Target: PqqD family protein from Bacillaceae; the sequence may be one domain of it.
Target sequence: MSREICVIQNVQLTELHNEAILFSIDSGVYYSLDEIGLDIWSLISNSRDSIRIKEIEDYLLITYQISEHDKETISADVKDFIYSLESKGLVKIT
Starting binder, a nanobody: QVQLVESGGGLVQVGGSLRLSCVVSGSTRRSGYLGWYRQAPGKRREMVADIRWKDKPKYAGSVKGRFTISRDNAKKTSYLQMNNVKPEDTGVYYCRLRIFIIYWGQGTQVTVSS
Residues are numbered sequentially along each chain as shown. Every structure and every verdict on binding below was computed from predicted complexes; none was measured.

The first round paired two mutations, Arg30Lys in the binder's CDR1 and Ile101Glu in its CDR3. With both in place, predicted binding rose, and the pair was carried forward. Ile101 had lain against the target's Tyr31 and Phe81. Glu101 kept the contact with Phe81 and formed a salt bridge with the target's Lys88. At position 30, where Arg had made only slight contact, the Lys backbone now hydrogen-bonded to Asp77. Neighbouring Arg29 also gained contacts with Asp80, Phe81 and Ser84. An acid facing Lys88 is a sensible charge match, but the two mutations were never separated.

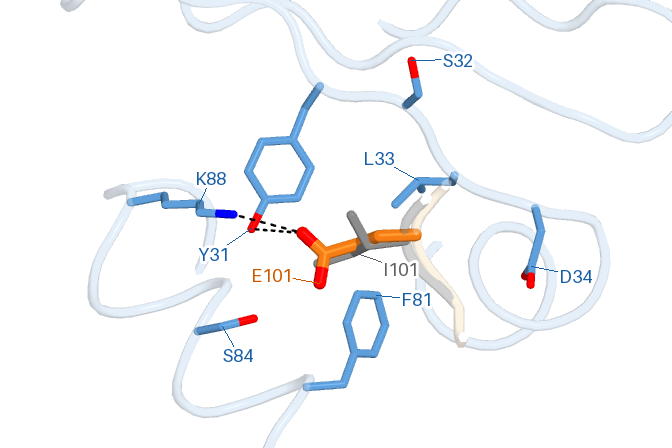
Ile101Glu in close-up, with the old side chain in gray, the new one in orange and target residues in blue, including Phe81 and Lys88. Dashes in these pictures mark polar contacts in a single prediction; only those that persist from model to model count as bonds in the text.

The next round changed four binder residues: Thr28Gln in CDR1, and Arg98Trp, Phe100Asn and Glu101Ile in CDR3. Per the model, the set probably impaired recognition of the target severely, so the running best stood. Before the change, Phe100 sat among Ile36, Ile40, Asp77, Val78 and Phe81 on the target, while its backbone bonded to Asp34. No reliable placement of the variant emerged, so its contacts cannot be read. Polar Asn probably suited that largely greasy pocket poorly, though any of the four could have contributed.

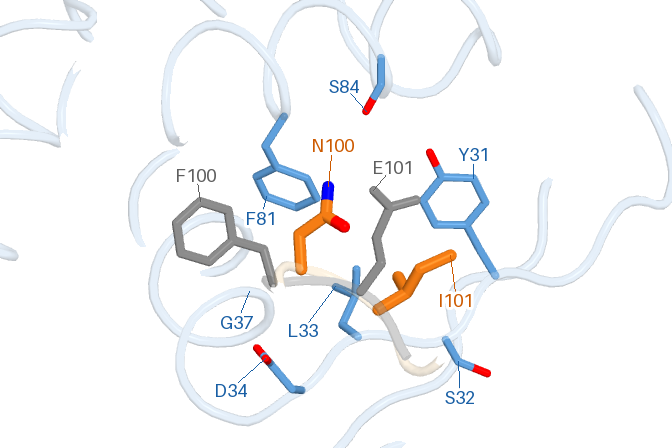
Phe100Asn and Glu101Ile, with the variant laid onto the earlier design's pose, near the target's Leu33, Asp34, Phe81 and Ser84.

Phe100Leu was then tried alone. Introducing it into the binder lowered its predicted affinity for the target by a large margin, and Phe100 was kept. Leu100 held both backbone hydrogen bonds to Asp34 and still touched Ile36, Ile40 and Phe81, with Gly37 added. It no longer packed against Asp77 or Val78, and Arg29 lost its hydrogen bond to Ser84. Leu is greasy but smaller than Phe and has no aromatic ring, so it probably filled the pocket less completely.

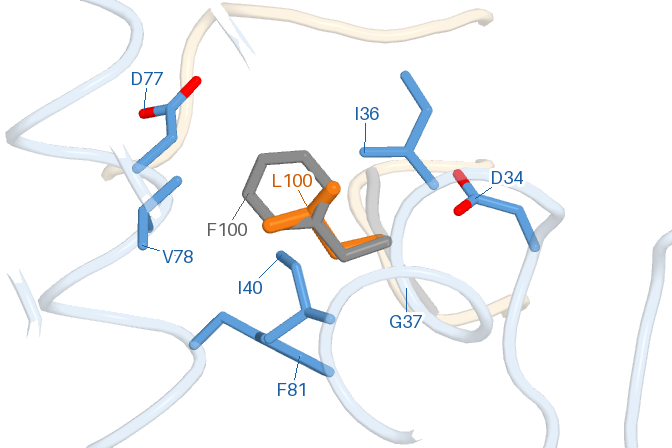
Phe100Leu in close-up, with the target's Ile36, Ile40, Asp77, Val78 and Phe81.

Four mutations came together next: Ser31Met in CDR1, Arg52Thr and Lys58Asn in CDR2, and Arg98Ser in CDR3. With this set in place, predicted binding rose, and all four joined the running best. Ser31 had used both its side chain and its backbone to bond to Asp77. Met31 kept the backbone bond and reached Ile66, Thr73 and Ile74. Ser98 replaced Arg98's packing against Asp34 with a hydrogen bond. Positions 52 and 58 had no steady contact before or after. Met's longer, greasy side chain plausibly suited the Ile residues, but the gain belongs to the set.

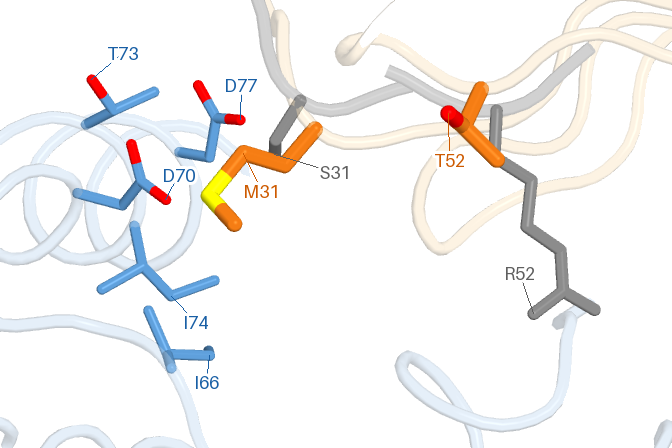
Ser31Met and Arg52Thr in close-up, with the target's Ile66, Asp70, Thr73, Ile74 and Asp77.

Lys54Asn, in CDR2, was a single mutation. Per the model, it probably impaired recognition of the target, a plain loss rather than a large one, and Lys54 stayed. Lys54 had made a salt bridge with Asp70 on a target helix; Asn54 made no steady contact at all. Asn is shorter and uncharged, so it could not replace that ionic pairing, which is the likeliest reason for the drop.

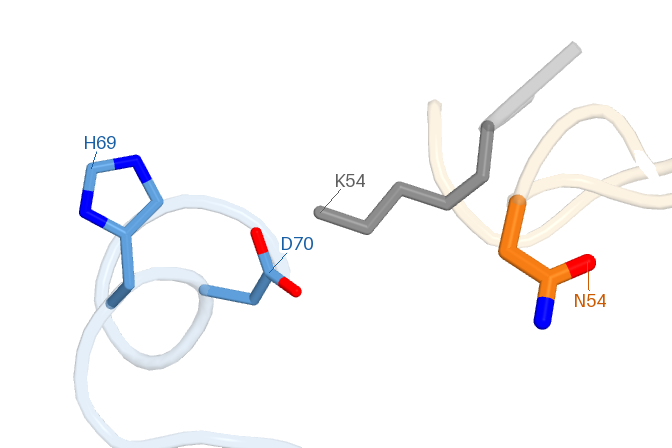
Lys54Asn in close-up, with the target's His69 and Asp70.

The following round combined Arg29Glu in CDR1 with Ile99Val, Glu101Phe and Ile102Gln in CDR3. Introducing these four into the binder lowered its predicted affinity for the target by a wide margin, and none was kept. Some new contacts looked attractive: Phe101 spread over Tyr31, Leu33, Phe81, Leu85 and Lys88, and Gln102 added hydrogen bonds to Ser32 and the backbone of Leu33. Against that, Arg29's salt bridge with Asp80 vanished, as did Glu101's with Lys88 and Arg96's with Glu19. Lost charge pairing may explain the fall, though the round cannot say which mutation mattered most.

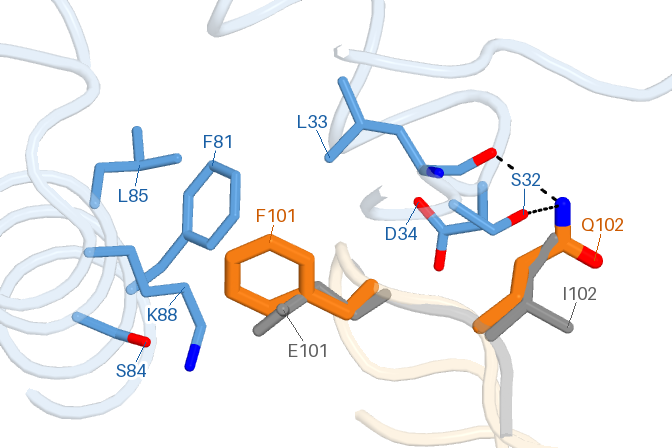
Glu101Phe and Ile102Gln in close-up, with the target's Ser32, Leu33, Phe81, Leu85 and Lys88.

Another set of four followed: Trp53Phe and Lys54Pro in CDR2, with Phe100Glu and Glu101Ile in CDR3. With them in place, predicted binding fell sharply, and the running best was unchanged. It had Trp53 against Asp70, Lys54 bridged to the same Asp, Phe100 in its pocket and Glu101 paired with Lys88. The model gave no trustworthy pose for the variant, so what replaced those contacts is unknown. A charged Glu at position 100 would probably be unwelcome among Ile36, Ile40, Val78 and Phe81, but the mutations were not tested apart.

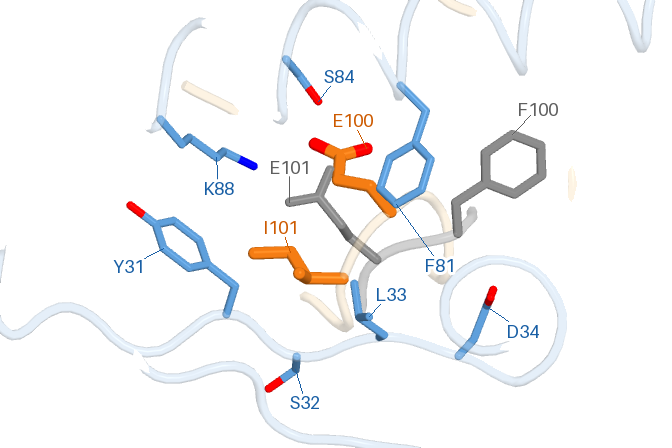
Phe100Glu and Glu101Ile, with the variant laid onto the earlier design's pose, near the target's Asp34, Phe81 and Lys88.

Phe100His, again a single mutation, tested a different ring in the same pocket. Per the model, it probably impaired recognition of the target badly, and Phe100 remained. The variant could not be placed with confidence, so no individual lost contact can be blamed. His is aromatic but smaller and more polar than Phe, and probably a poorer partner for the Ile and Val side chains there. A ring alone was evidently not enough in the model.

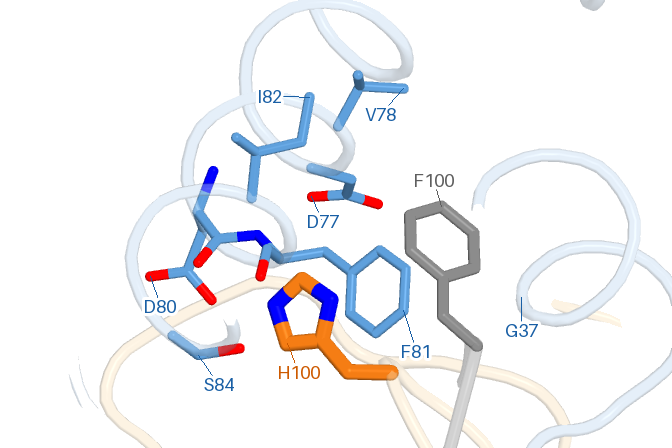
Phe100His, with the variant laid onto the earlier design's pose, near the target's Gly37, Asp77, Val78 and Phe81.

Phe100Leu came up again, now in the running best that carried Met31 and Ser98. Introducing it into this binder lowered its predicted affinity for the target, once more by a large margin, and it was dropped. Leu100 kept its backbone bonds to Asp34 but touched only Ile36 and Phe81 within the pocket. Met31 also lost Ile66 and Thr73, and the backbone bond from Ile99 to Asp34 disappeared. As before, the smaller side chain probably left the pocket underfilled.

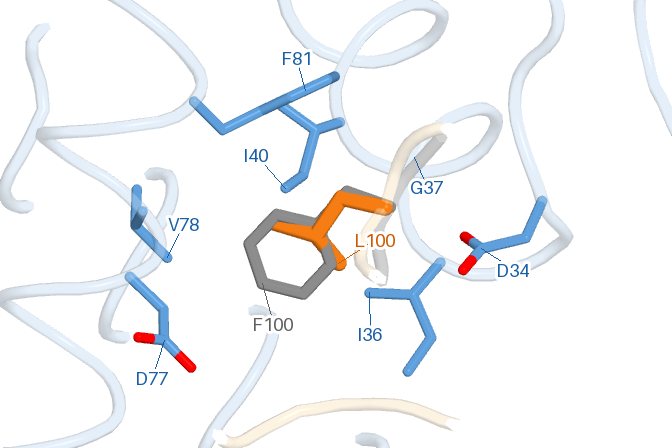
Phe100Leu in close-up in the updated binder, with the target's Ile36, Ile40, Asp77, Val78 and Phe81.

The next round joined Arg29Phe and Met31Leu in CDR1, Lys54Arg in CDR2 and Glu101Gly in CDR3. With all four in place, predicted binding fell a long way, and the running best stood. Phe29 made only a glancing contact with Asp77, where Arg29 had bridged to Asp80 and bonded to Ser84. Leu31 kept Ile74 but lost its backbone bond to Asp77. Arg54 made no steady contact, and Gly101, lacking a side chain, could not pair with Lys88. Several charge contacts went at once, a probable cause that cannot be pinned to one mutation.

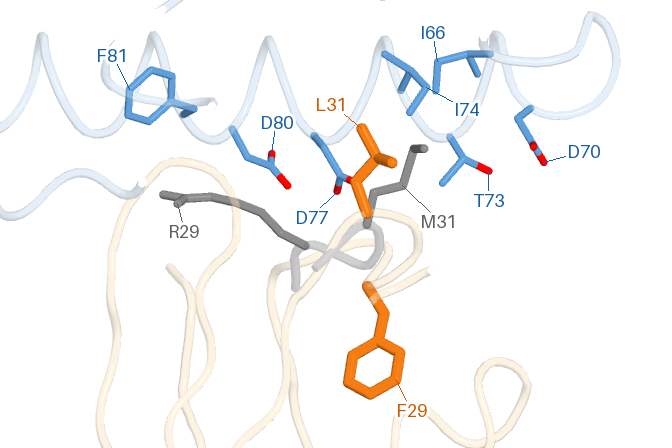
Arg29Phe and Met31Leu in close-up, from the four-mutation variant, with the target's Ile74, Asp77, Asp80 and Phe81.

Arg29Phe and Met31Leu were then tried without the other two. Per the model, the pair probably impaired recognition of the target severely, so it was enough to cause a large loss by itself. Phe29 had no steady contact. Leu31 kept Ile74 and the backbone bond to Asp77, but not Ile66 or Thr73. Although Lys54 was unchanged, its salt bridge with Asp70 was lost too. Phe cannot supply Arg's positive charge beside Asp80, which probably hurt, but Met31Leu was not isolated.

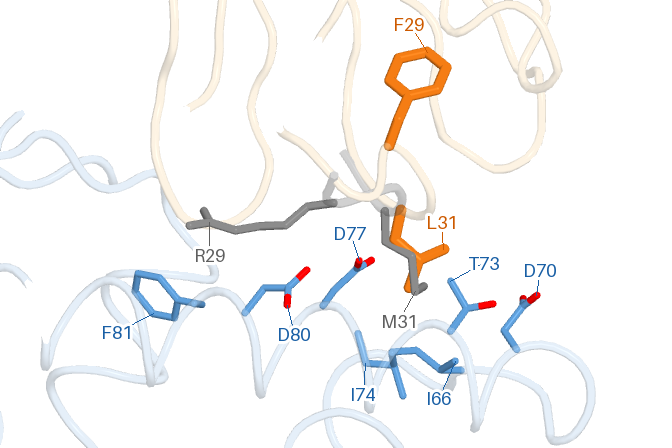
Arg29Phe and Met31Leu in close-up, from the two-mutation variant, with the target's Ile74, Asp77, Asp80 and Phe81.

Lys30Arg in CDR1 was combined with Phe100Leu, Glu101Asp and Ile102Leu in CDR3. Introducing this set into the binder lowered its predicted affinity for the target greatly, and nothing was carried forward. The variant had no dependable pose, so its contacts stay unknown. Phe100Leu alone had already produced a large loss in this same binder, so the smaller side chain at 100 probably accounts for much of the result. What the other three contributed is unclear.

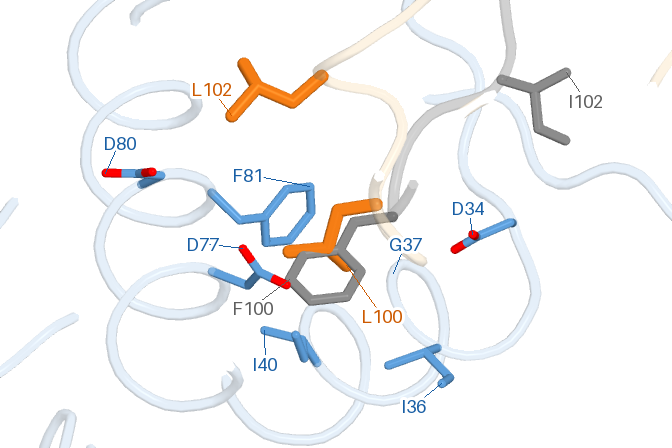
Phe100Leu and Ile102Leu in close-up, with the target's Asp34, Ile36, Ile40, Asp77 and Phe81.

Ile99Asn was made alone in CDR3. With it in place, predicted binding rose, and Asn99 entered the running best. The contacts do not readily explain this. Ile99 had a backbone hydrogen bond to Asp34, whereas Asn99 only grazed that residue. Met31 also gave up Ile66, while Trp53 gained contact with Thr73. One possibility is that polar Asn was simply more comfortable than greasy Ile at a position with little buried contact.

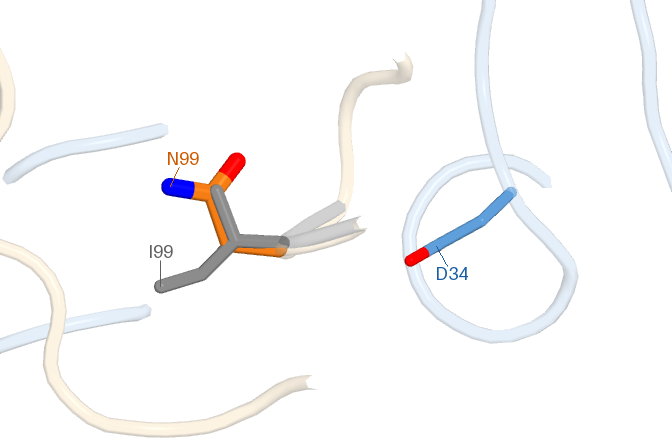
Ile99Asn in close-up, with the target's Asp34.

Phe100Ser and Tyr103Val, both in CDR3, formed the next pair. Per the model, they probably impaired recognition of the target severely, and both were rejected. Phe100 had been filling its pocket, while Tyr103 had only brushed Lys88. The variant could not be positioned reliably. Small, polar Ser probably could not replace Phe's greasy bulk, although the pair leaves Tyr103Val's share unsettled.

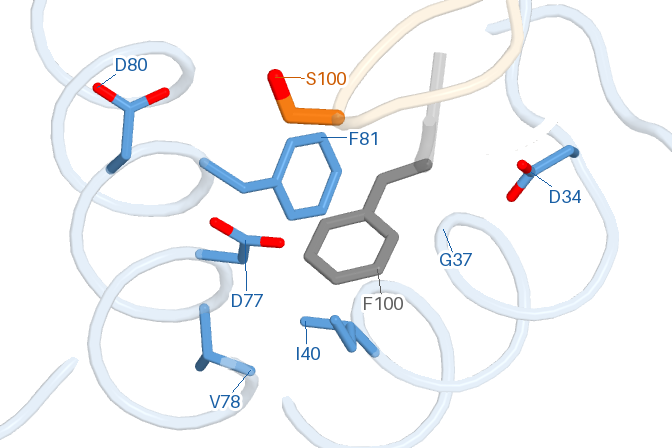
Phe100Ser, with the variant laid onto the earlier design's pose, near the target's Ile40, Asp77, Val78 and Phe81.

Lys54Arg in CDR2 was paired with Phe100Pro in CDR3. Introducing both into the binder lowered its predicted affinity for the target by a large margin, and the running best held. The binder settled in a different pose: Pro100 lay against Thr63 and Tyr64, and Arg54 against Asp77 and Phe81 instead of bridging to Asp70. Pro lacks Phe's aromatic ring, so the original pocket probably lost its main anchor, but the pair does not separate the two effects.

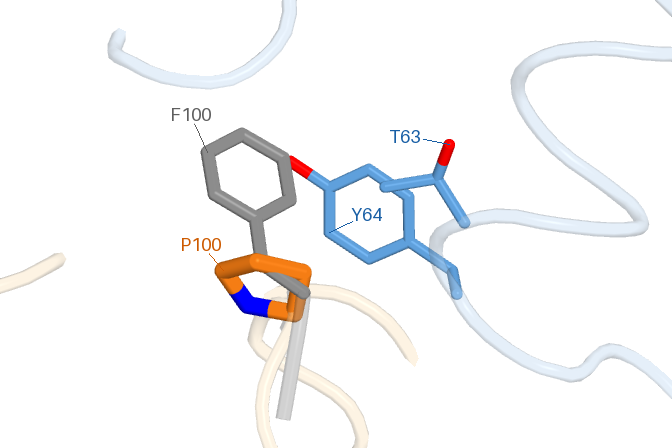
Phe100Pro, with the old binder laid onto the new pose, near the target's Thr63 and Tyr64.

Four mutations followed: Arg29Phe in CDR1, with Arg96Val, Ser98Asp and Glu101Ile in CDR3. With these in place, predicted binding fell steeply, and none was kept. In the running best, Arg29 bridged to Asp80, Arg96 to Glu19 and Glu101 to Lys88, while Ser98 hydrogen-bonded to Asp34. No confident arrangement was found for the variant. Three charged partners were replaced by greasy ones, and Asp98 would bring a negative charge towards Asp34; together, these losses of charge matching probably explain the drop.

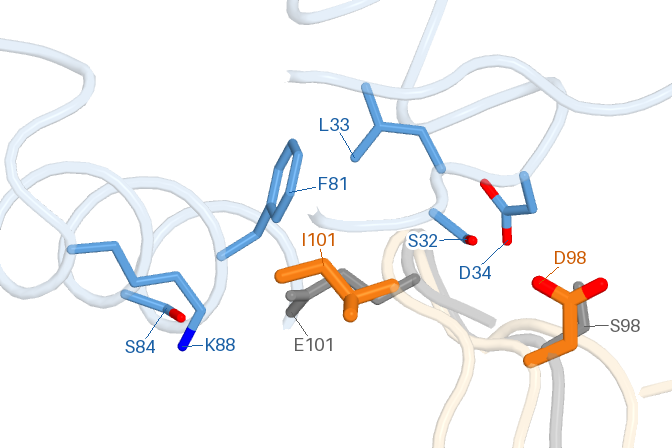
Ser98Asp and Glu101Ile in close-up, with the target's Asp34, Phe81 and Lys88.

Thr28Ser in CDR1 was joined by Glu101Asp in CDR3, two modest changes on paper. Per the model, they probably impaired recognition of the target severely, and the running best was retained. Asp101 still touched Phe81 and kept the salt bridge with Lys88. Ser28 lost the slight contacts Thr28 had made with Asp77 and Asp80, and the whole pose shifted. Those listed contacts do not account for so large a loss. Asp is shorter than Glu, so keeping the bridge may have required the shift, but that is only a guess.

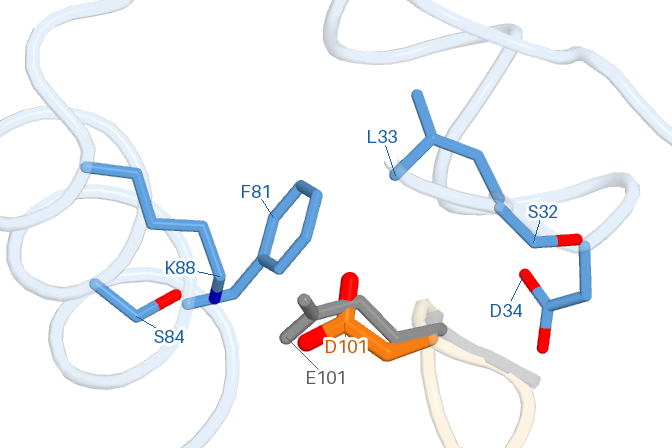
Glu101Asp in close-up, with the target's Asp34, Phe81, Ser84 and Lys88.

The last round brought Thr28Asn and Lys30Asp in CDR1 together with Phe100Gly and Ile102Val in CDR3. Introducing the four into the binder lowered its predicted affinity for the target by a large margin, and the running best stayed as it was. The variant had no reliable pose. Gly100 has no side chain with which to fill the pocket, a probable reason for failure, though Asp30 would also sit near the target's Asp77, and the round cannot apportion the damage.

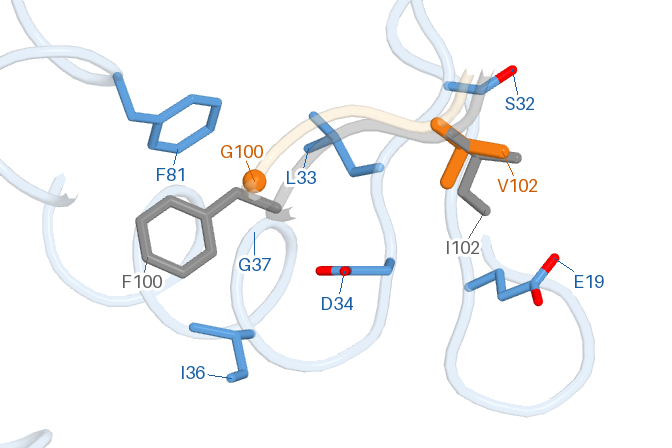
Phe100Gly and Ile102Val, with the variant laid onto the earlier design's pose, near the target's Leu33, Asp34, Ile36 and Phe81.

The overall best was therefore the binder from the Ile99Asn round, with predicted binding far stronger than the start. It carried Arg30Lys, Ser31Met, Arg52Thr, Lys58Asn, Arg98Ser, Ile99Asn and Ile101Glu.
Final binder: QVQLVESGGGLVQVGGSLRLSCVVSGSTRKMGYLGWYRQAPGKRREMVADITWKDKPNYAGSVKGRFTISRDNAKKTSYLQMNNVKPEDTGVYYCRLSNFEIYWGQGTQVTVSS

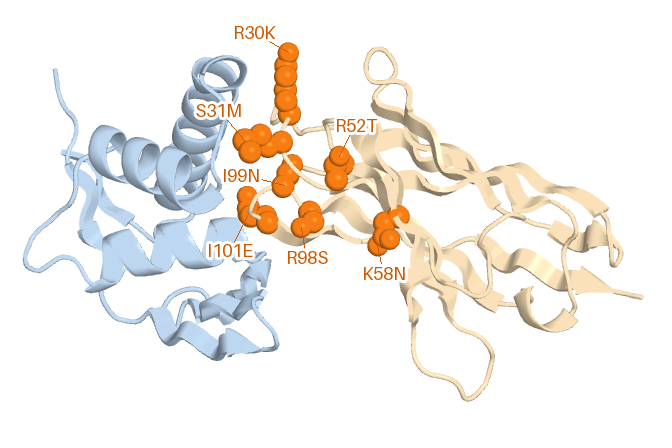
The whole final complex, with the target in pale blue, the binder in pale orange and the side chains that differ from the start as orange spheres.

Taken together, the predictions favor a binder that puts a large aromatic side chain, specifically Phe, at position 100, among the target's Ile36, Ile40, Asp77, Val78 and Phe81. This was the clearest lesson: Leu and His each failed alone, and every other replacement failed in company. Around that anchor, the predictions favor charges that answer the target's own. Lys54 suits Asp70, and losing it to Asn alone was costly. Arg29 facing Asp80, Arg96 facing Glu19 and Glu101 facing Lys88 look valuable too, but their replacements were always tested alongside other changes. At 101, Ile, Phe, Gly and even Asp all appeared in losing sets.

Met31 beside Ile74, Ser98 near Asp34 and Lys30 near Asp77 belong to the best design, though each arrived with other mutations. Trp53 and Ile102 are also worth keeping, with the same caution about their replacements. Position 99 tolerates polar Asn, which helped on its own. The things to avoid are a small or polar residue at 100, a lost positive charge at 54 and, more tentatively, acids placed near Asp34, Asp77 or Asp80.